Engineer: The target is a PH domain-containing protein from Enterobacteriaceae: MTAINIPELYGRDFLVNFDTVKYIQVSDNEDCGDLIITFTDESRLVISVGLDRDEALGWLESIYRVLAPAAFTSKNKLWR

The starting antibody Fv, with its heavy chain (HC) and light chain (LC) each numbered sequentially, is: VH: EVQLVESGGGLIQPGGSLRLSCAASGLPFRLNEFSWVRQAPGKGLEWVSVLFLFGNTNYAGSVKGRFTISRDNSKNTLYLQMNSLRAEDTAVYYCARVRYMGAMDVWGQGTTVTVSS VL: DIQMTQSPSSLSASVGDRVTITCRASQSVGSRLNWYQQKPGKAPKLLIYAASKLQSGVPSRFSGSGSGTDFTLTISSLQPEDFATYYCQQSDFFSPWTFGPGTKVDIK

Modelled complex:
């Protein structure tokens, strides 16, 4: 089980089980920093992690750094 | 208004230690990533270290093993612990907020470290 | 580690000129290339991020292009306030980050 704590801008923390995450999107709204997490059961969670879209994009990068440390050192070239 | 203010610079002898601080205001500190960048007198910019959101770090080869980046979220403060200082560590040290693509969009004014006998 | 070079090391130009500065990485960095301006005695200022995206508050005469190993910063019409040194910086996902050596722009 891979669990990541994602602190919301407004004070709530979300402990997310990434074994059940299908994909993550960043909101198309340039003026908010929202992550949209779709789970394998098609349920959704919206977490505000910043004030603009670039802050949410930076968060997505940071989540990837945590989830894929072995991928960085072996076979995965996703971010190069 | 986002501000970063460095402090803790000074004159130190080779082999000494010094801790720099970077006080942040106007941003939700625990949601942000930070970097240290230095500039020797009359020289270009040299990246020193980055601290990512979940505690991952990276360092320039020239400082790895001697410098440690850290943070205290309760104080909204970033730190750089510098050990085994050398003359070539003499520089103005900047802290910077890191955003998407490793872009450093907010910088402090810098604090000066001089390593001299 | 990824080495960065910049060309030219310095230049002089007149107000209104188009100025092009190039940056080269020793290996591909994709679009992870940022541009900064620094005036004497001041902290650097971000101009361009992700190779080509204009930072908020930066005049539209600044633009960036390139991907992989070769990047350019262009100032379409040089202004007196553009006297500065310009740095590229790669932010590769895996490697330590590095700045280019800088390009000094003097205005005649």
């Amino acid at each position: 089980m891979t669990a990541i704590n994602i602190p919301e801008l407004y004070g709530r923390d979300f402990l997310v089980n990434f074994d059940t995450v299908k994909y993550i999107q960043v909101s198309d709204n340039e003026d908010c920093g929202d992550l949209i997490i779709t789970f394998t059961d098609e349920s959704r969670l919206v977490i505000s992690v910043g004030l603009d879209r670039d802050e949410a994009l930076g968060w997505l990068e940071s989540i990837y750094r945590v989830l894929a440390p072995a991928a960085f050192t072996s076979k995965n070239k996703l971010w190069r | 208004e986002v501000q970063l203010v460095e402090s803790g610079g000074g004159l130190i002898q080779p082999g000494g230690s010094l801790r720099l601080s970077c006080a942040a205001s106007g941003l939700p500190f625990r949601l942000n990533e930070f970097s240290w960048v230095r500039q020797a007198p009359g020289k270009g910019l040299e990246w020193v270290s980055v601290l990512f959101l979940f505690g991952n770090t990276n360092y320039a080869g020239s400082v790895k093993g001697r410098f440690t980046i850290s943070r205290d979220n309760s104080k909204n403060t970033l730190y750089l612990q510098m050990n085994s200082l050398r003359a070539e560590d003499t520089a103005v040290y900047y802290c910077a907020r890191v955003r998407y693509m490793g872009a450093m969009d907010v910088w402090g004014q810098g604090t000066t470290v001089t390593v001299s006998s | 580690d990824i080495q960065m070079t910049q060309s030219p090391s310095s230049l002089s130009a007149s107000v209104g000129d188009r100025v092009t500065i190039t940056c080269r990485a020793s290996q591909s960095v994709g679009s992870r290339l940022n541009w900064y301006q620094q005036k004497p005695g001041k902290a650097p200022k971000l101009l361009i991020y992700a190779a080509s995206k204009l930072q908020s508050g930066v005049p539209s005469r600044f633009s960036g292009s390139g991907s992989g190993t070769d990047f350019t910063l262009t100032i379409s019409s040089l202004q007196p306030e553009d006297f500065a040194t310009y740095y590229c910086q790669q932010s590769d996902f895996f490697s330590p980050w590095t700045f280019g050596p800088g390009t000094k722009v003097d205005i005649k």

Analyst: Every structure and binding outcome here is a prediction, with no measurement behind it.

Engineer: The first mutant is LC F94A, in CDR-L3, where the phenylalanine rests against the target's F72 and R80. What happens?

Analyst: The swap is predicted to be harmless. Alanine only grazes R80, so the ring's contacts appear dispensable. The starting design remains the reference.

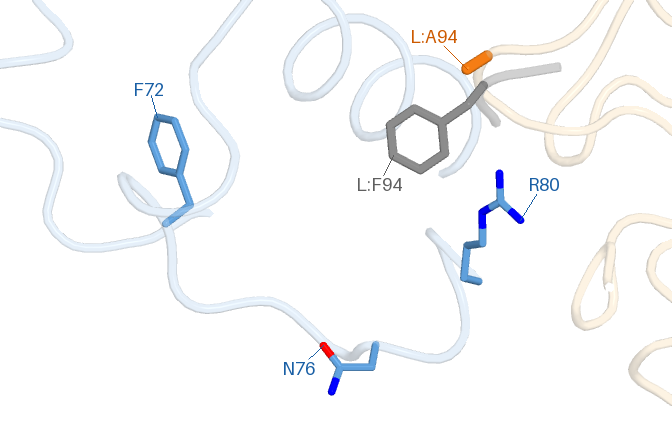
LC F94A near target F72, N76 and R80, with the old side chain gray, the new one orange and the target's residues blue. Dashes in these pictures mark polar contacts in a single prediction; the text counts only contacts that most of the models share.

Engineer: What about HC Y100T in CDR-H3? The tyrosine lies against target L57 and E61.

Analyst: Predicted binding hardly moves, and the reference stays. Threonine meets target D54 and hydrogen-bonds to E61, which may offset the lost ring and some lost packing in CDR-L3.

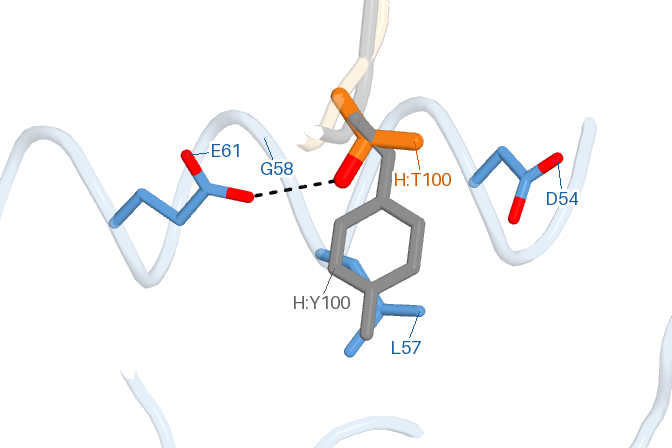
HC Y100T with target D54, L57, G58 and E61.

Engineer: HC L53, in CDR-H2, touches the target's W59 and S62. How does HC L53I fare?

Analyst: It is predicted to be harmless but is not kept. Isoleucine reaches the same residues, as suits a greasy side chain of equal size.

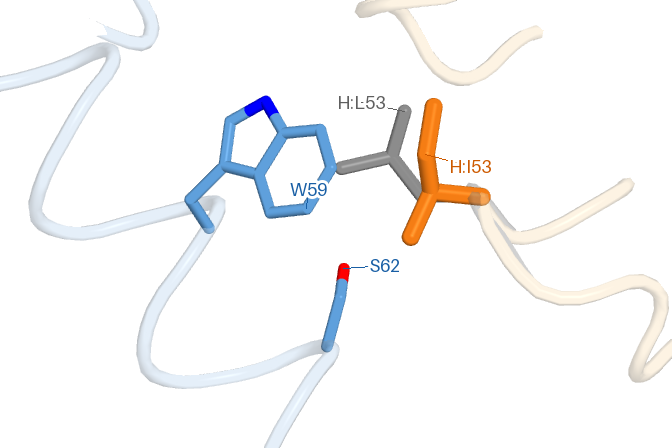
HC L53I beside target W59 and S62.

Engineer: Next is HC F54L + LC S31D. HC F54 nestles among target I4, W59, S62, I63 and V66, while LC S31, in CDR-L1, has no lasting contact.

Analyst: The pair is predicted to boost binding and becomes the reference. Leucine keeps those neighbors and the aspartate stays unengaged, while HC L31 loses its backbone hydrogen bond to target W59. Leucine may fit this largely hydrophobic patch more comfortably, but neither swap can be credited alone.

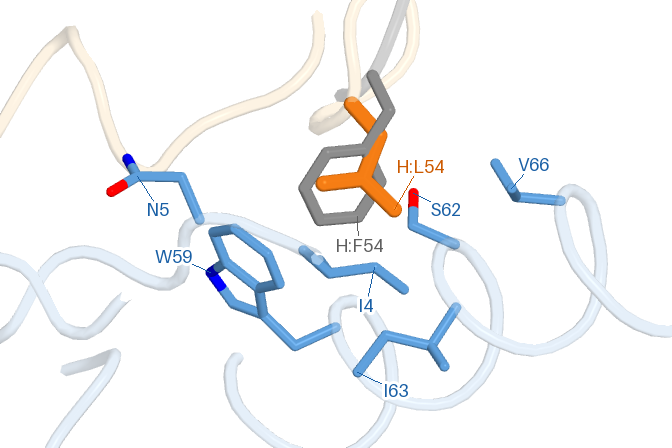
HC F54L among target I4, W59, S62, I63 and V66.

Engineer: And HC F52G + HC R99P? In CDR-H2, F52 leans on target R65, and in CDR-H3, R99 forms salt bridges with target D52, D54 and E55.

Analyst: This mutant is predicted to be severely harmful, so it is dropped. No reliable binding arrangement emerges. Glycine removes the ring, while proline removes the charge facing an acidic patch and constrains the backbone. Either could be responsible.

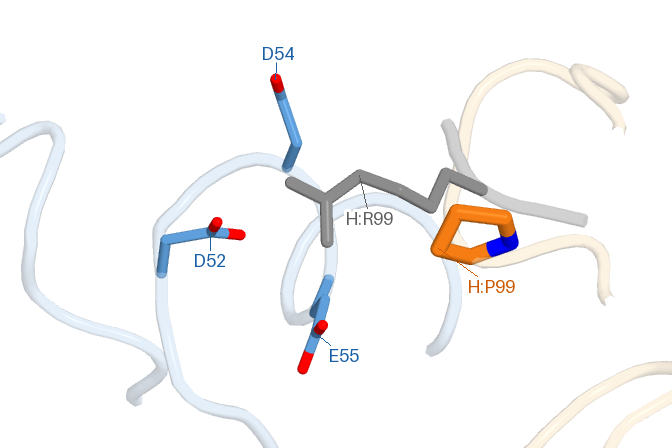
HC R99P with target D52, D54 and E55.

Engineer: Take HC F52L + HC Y100G. In the reference, F52 contacts target R65, and Y100 covers target D54, L57 and E61.

Analyst: Together they are predicted to diminish binding, and the reference holds. Leucine still meets R65, but glycine only brushes target D54 and G58. The antibody shifts, forming new salt bridges through LC K53 and losing the one from HC R99 to target E55. Threonine is tolerated at HC 100, so perhaps some side chain is needed there, though the leucine may share the blame.

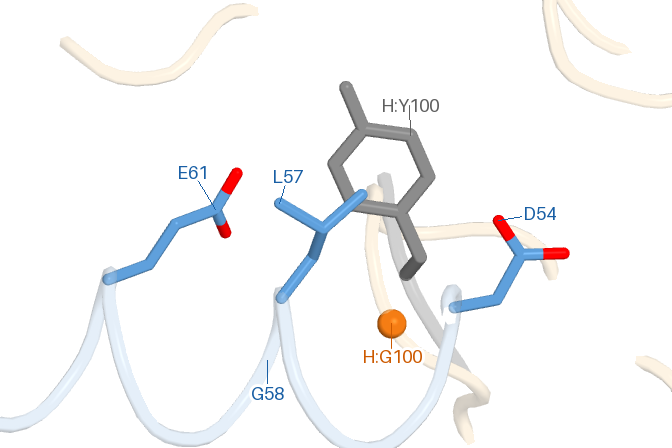
HC Y100G with target D54, L57, G58 and E61.

Engineer: What if HC F52H alone replaces that ring against target R65?

Analyst: That is predicted to be harmless, leaving the reference as it is. Histidine still lies against R65, and a flat ring of similar size plausibly serves the same purpose.

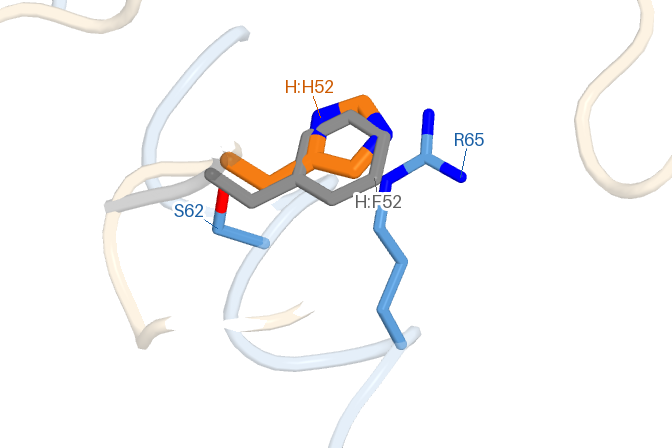
HC F52H beside target S62 and R65.

Engineer: How about HC F52V + HC L53V? The old residues touch target R65 and target W59 and S62, respectively.

Analyst: The combination is predicted to be harmful and is set aside. HC V52 scarcely reaches R65, and HC V53 keeps W59 but loses S62. Shortening both probably loosens the packing on this helix, despite added contacts from HC L31, though their separate effects are unknown.

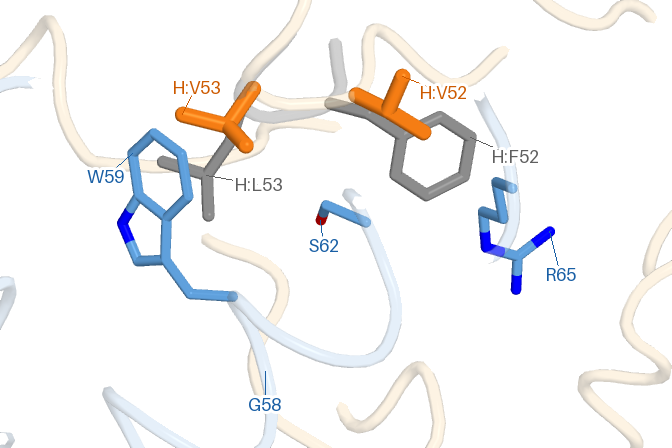
HC F52V + HC L53V with target G58, W59, S62 and R65.

Engineer: LC Y49, a framework residue, hydrogen-bonds to target D54. What does LC Y49F do?

Analyst: Binding is predicted to stay about level, so the reference keeps tyrosine. Without the hydroxyl, the ring only skims D54. That hydrogen bond seems to add little, perhaps because water can replace it.

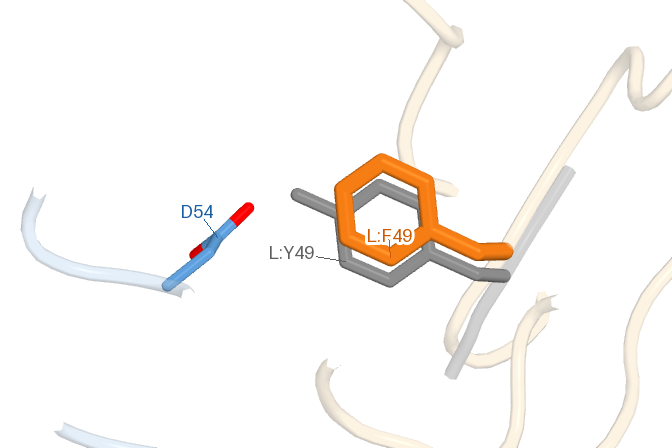
LC Y49F next to target D54.

Engineer: Back at the phenylalanine on target R65, what comes of HC F52W?

Analyst: Tryptophan is predicted to diminish binding and is not adopted. It still touches R65, while LC F94 loses target P69 and LC Y49 gains packing on target D54. Those changes explain little. Since histidine is tolerated, the larger ring may simply be too bulky.

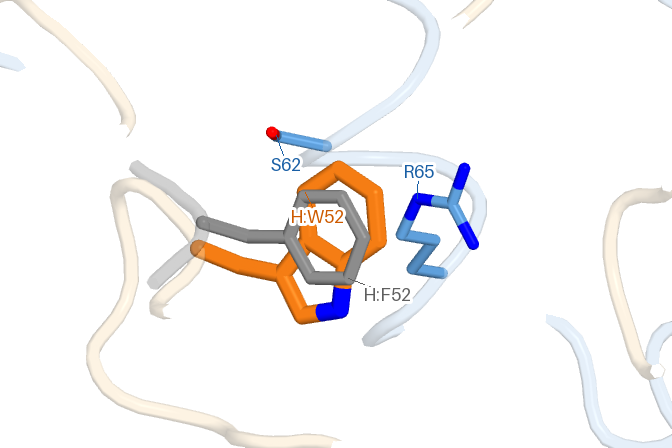
HC F52W beside target S62 and R65.

Engineer: HC P28, in CDR-H1, sits against target L9. What about HC P28W?

Analyst: This one is predicted to be harmless, and the reference is unchanged. Tryptophan reaches target Y10 as well as L9, so there seems to be room here but little reward for filling it.

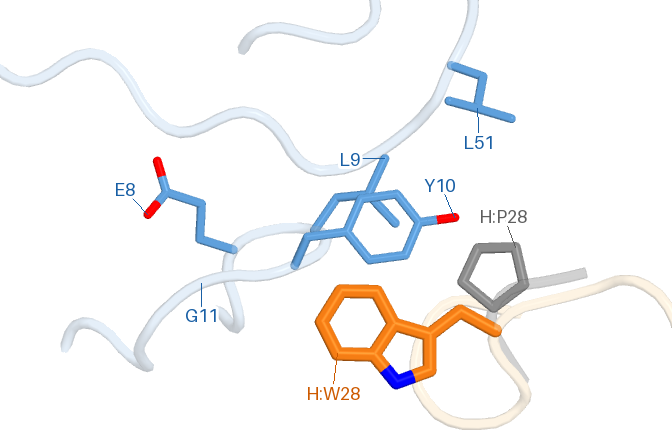
HC P28W near target E8, L9, Y10, G11 and L51.

Engineer: Now LC F93L, in CDR-L3. The phenylalanine presses on target E61, Y64 and R65, and its backbone hydrogen-bonds to R65.

Analyst: The swap is predicted to be helpful, and this mutant becomes the reference. Leucine retains the Y64 packing and the backbone bond but gives up packing on E61 and R65. A smaller side chain may sit more easily beside those charged residues, although the contacts alone don't establish why.

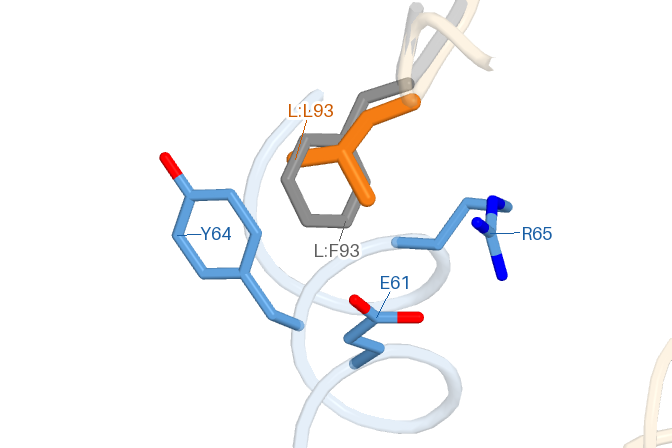
LC F93L with target E61, Y64 and R65.

Engineer: What of HC L53F + HC G102Y? L53 rests on target W59 and S62, and G102, in CDR-H3, just grazes target E61.

Analyst: They are predicted to diminish binding sharply, so neither is carried forward. Phenylalanine adds contact with target G58, and tyrosine lies against E61. Despite the extra contact, the rings may crowd the helix, or losing glycine may strain CDR-H3. The two effects can't be separated.

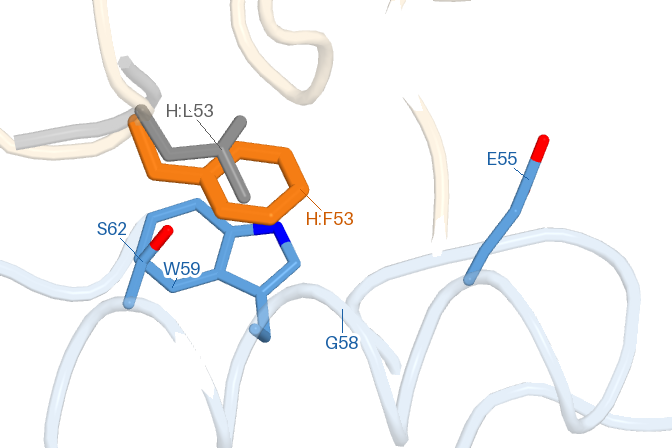
HC L53F with target E55, G58, W59 and S62.

Engineer: HC N32, in CDR-H1, has no persistent contact with the target. How does HC N32D turn out?

Analyst: It is predicted to be harmful, and the reference stands. Aspartate makes no stable contact either, but HC R99 loses its salt bridge to target D54. A negative charge near target E55 may repel the acidic patch or draw that arginine away.

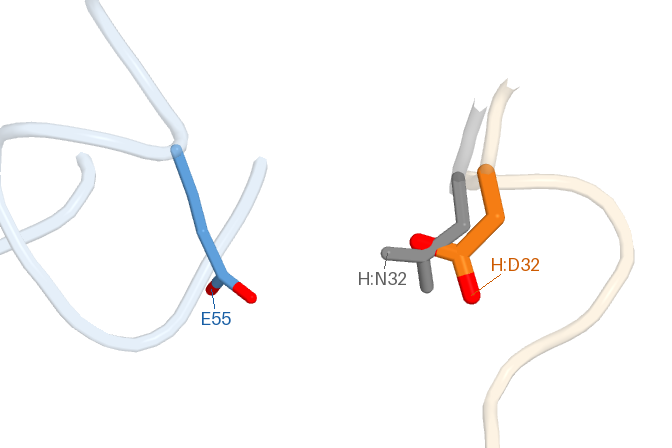
HC N32D near target E55.

Engineer: And HC F29I, in the same loop? That phenylalanine also lacks a steady target contact.

Analyst: Isoleucine is predicted to boost binding, giving a new reference. It stays clear of the target, and HC P28 and HC L31 both let go of target L9. The contacts don't explain the gain, which might come from how the loop settles against its own framework.

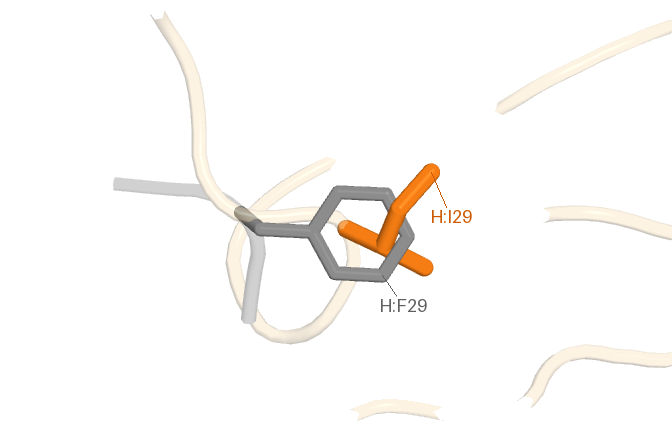
HC F29I, with no target residue close enough to be drawn.

Engineer: Which design is best overall?

Analyst: That last reference, carrying HC F29I + HC F54L + LC S31D + LC F93L. It is predicted to bind far better than the starting design, with a confidently modelled interface. Its sequence is: VH: EVQLVESGGGLIQPGGSLRLSCAASGLPIRLNEFSWVRQAPGKGLEWVSVLFLLGNTNYAGSVKGRFTISRDNSKNTLYLQMNSLRAEDTAVYYCARVRYMGAMDVWGQGTTVTVSS VL: DIQMTQSPSSLSASVGDRVTITCRASQSVGDRLNWYQQKPGKAPKLLIYAASKLQSGVPSRFSGSGSGTDFTLTISSLQPEDFATYYCQQSDLFSPWTFGPGTKVDIK

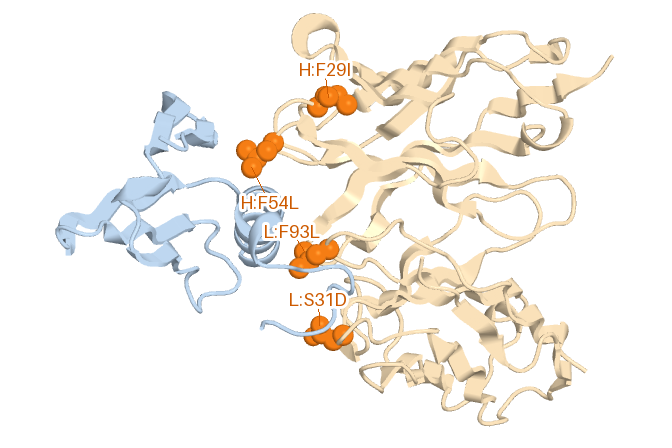
The whole final complex, with the target pale blue, the binder pale orange and the side chains that differ from the start as orange spheres.

Engineer: So what does this target want from a binder?

Analyst: The predictions favor moderately sized side chains along the target helix from D54 to P69. HC 54 suits leucine against target I4, W59, I63 and V66, though that swap comes paired with LC S31D. HC 53 takes leucine or isoleucine on target W59 and S62, and HC 52 takes phenylalanine or histidine on target R65. LC 93 prefers leucine against target Y64, with its backbone bonded to R65. Away from direct contact, HC 29 prefers isoleucine to phenylalanine.

The modelled interface also has positive charges facing acidic residues: HC R99 with target D52, HC R30 with target D13, and LC R32 with target E61. HC E33 hydrogen-bonds to target S62, and the HC M101 backbone to target E61. None of these positions is changed on its own, so their individual worth is uncertain. HC 100 accepts tyrosine or threonine, and HC 28, LC 49 and LC 94 each tolerate the swap tried.

The predictions disfavor tryptophan at HC 52 and aspartate at HC 32. They also disfavor paired swaps that shrink HC 52 while trimming HC 53, HC 99 or HC 100, or that add rings at both HC 53 and HC 102. Fit and charge appear to matter more here than extra contact.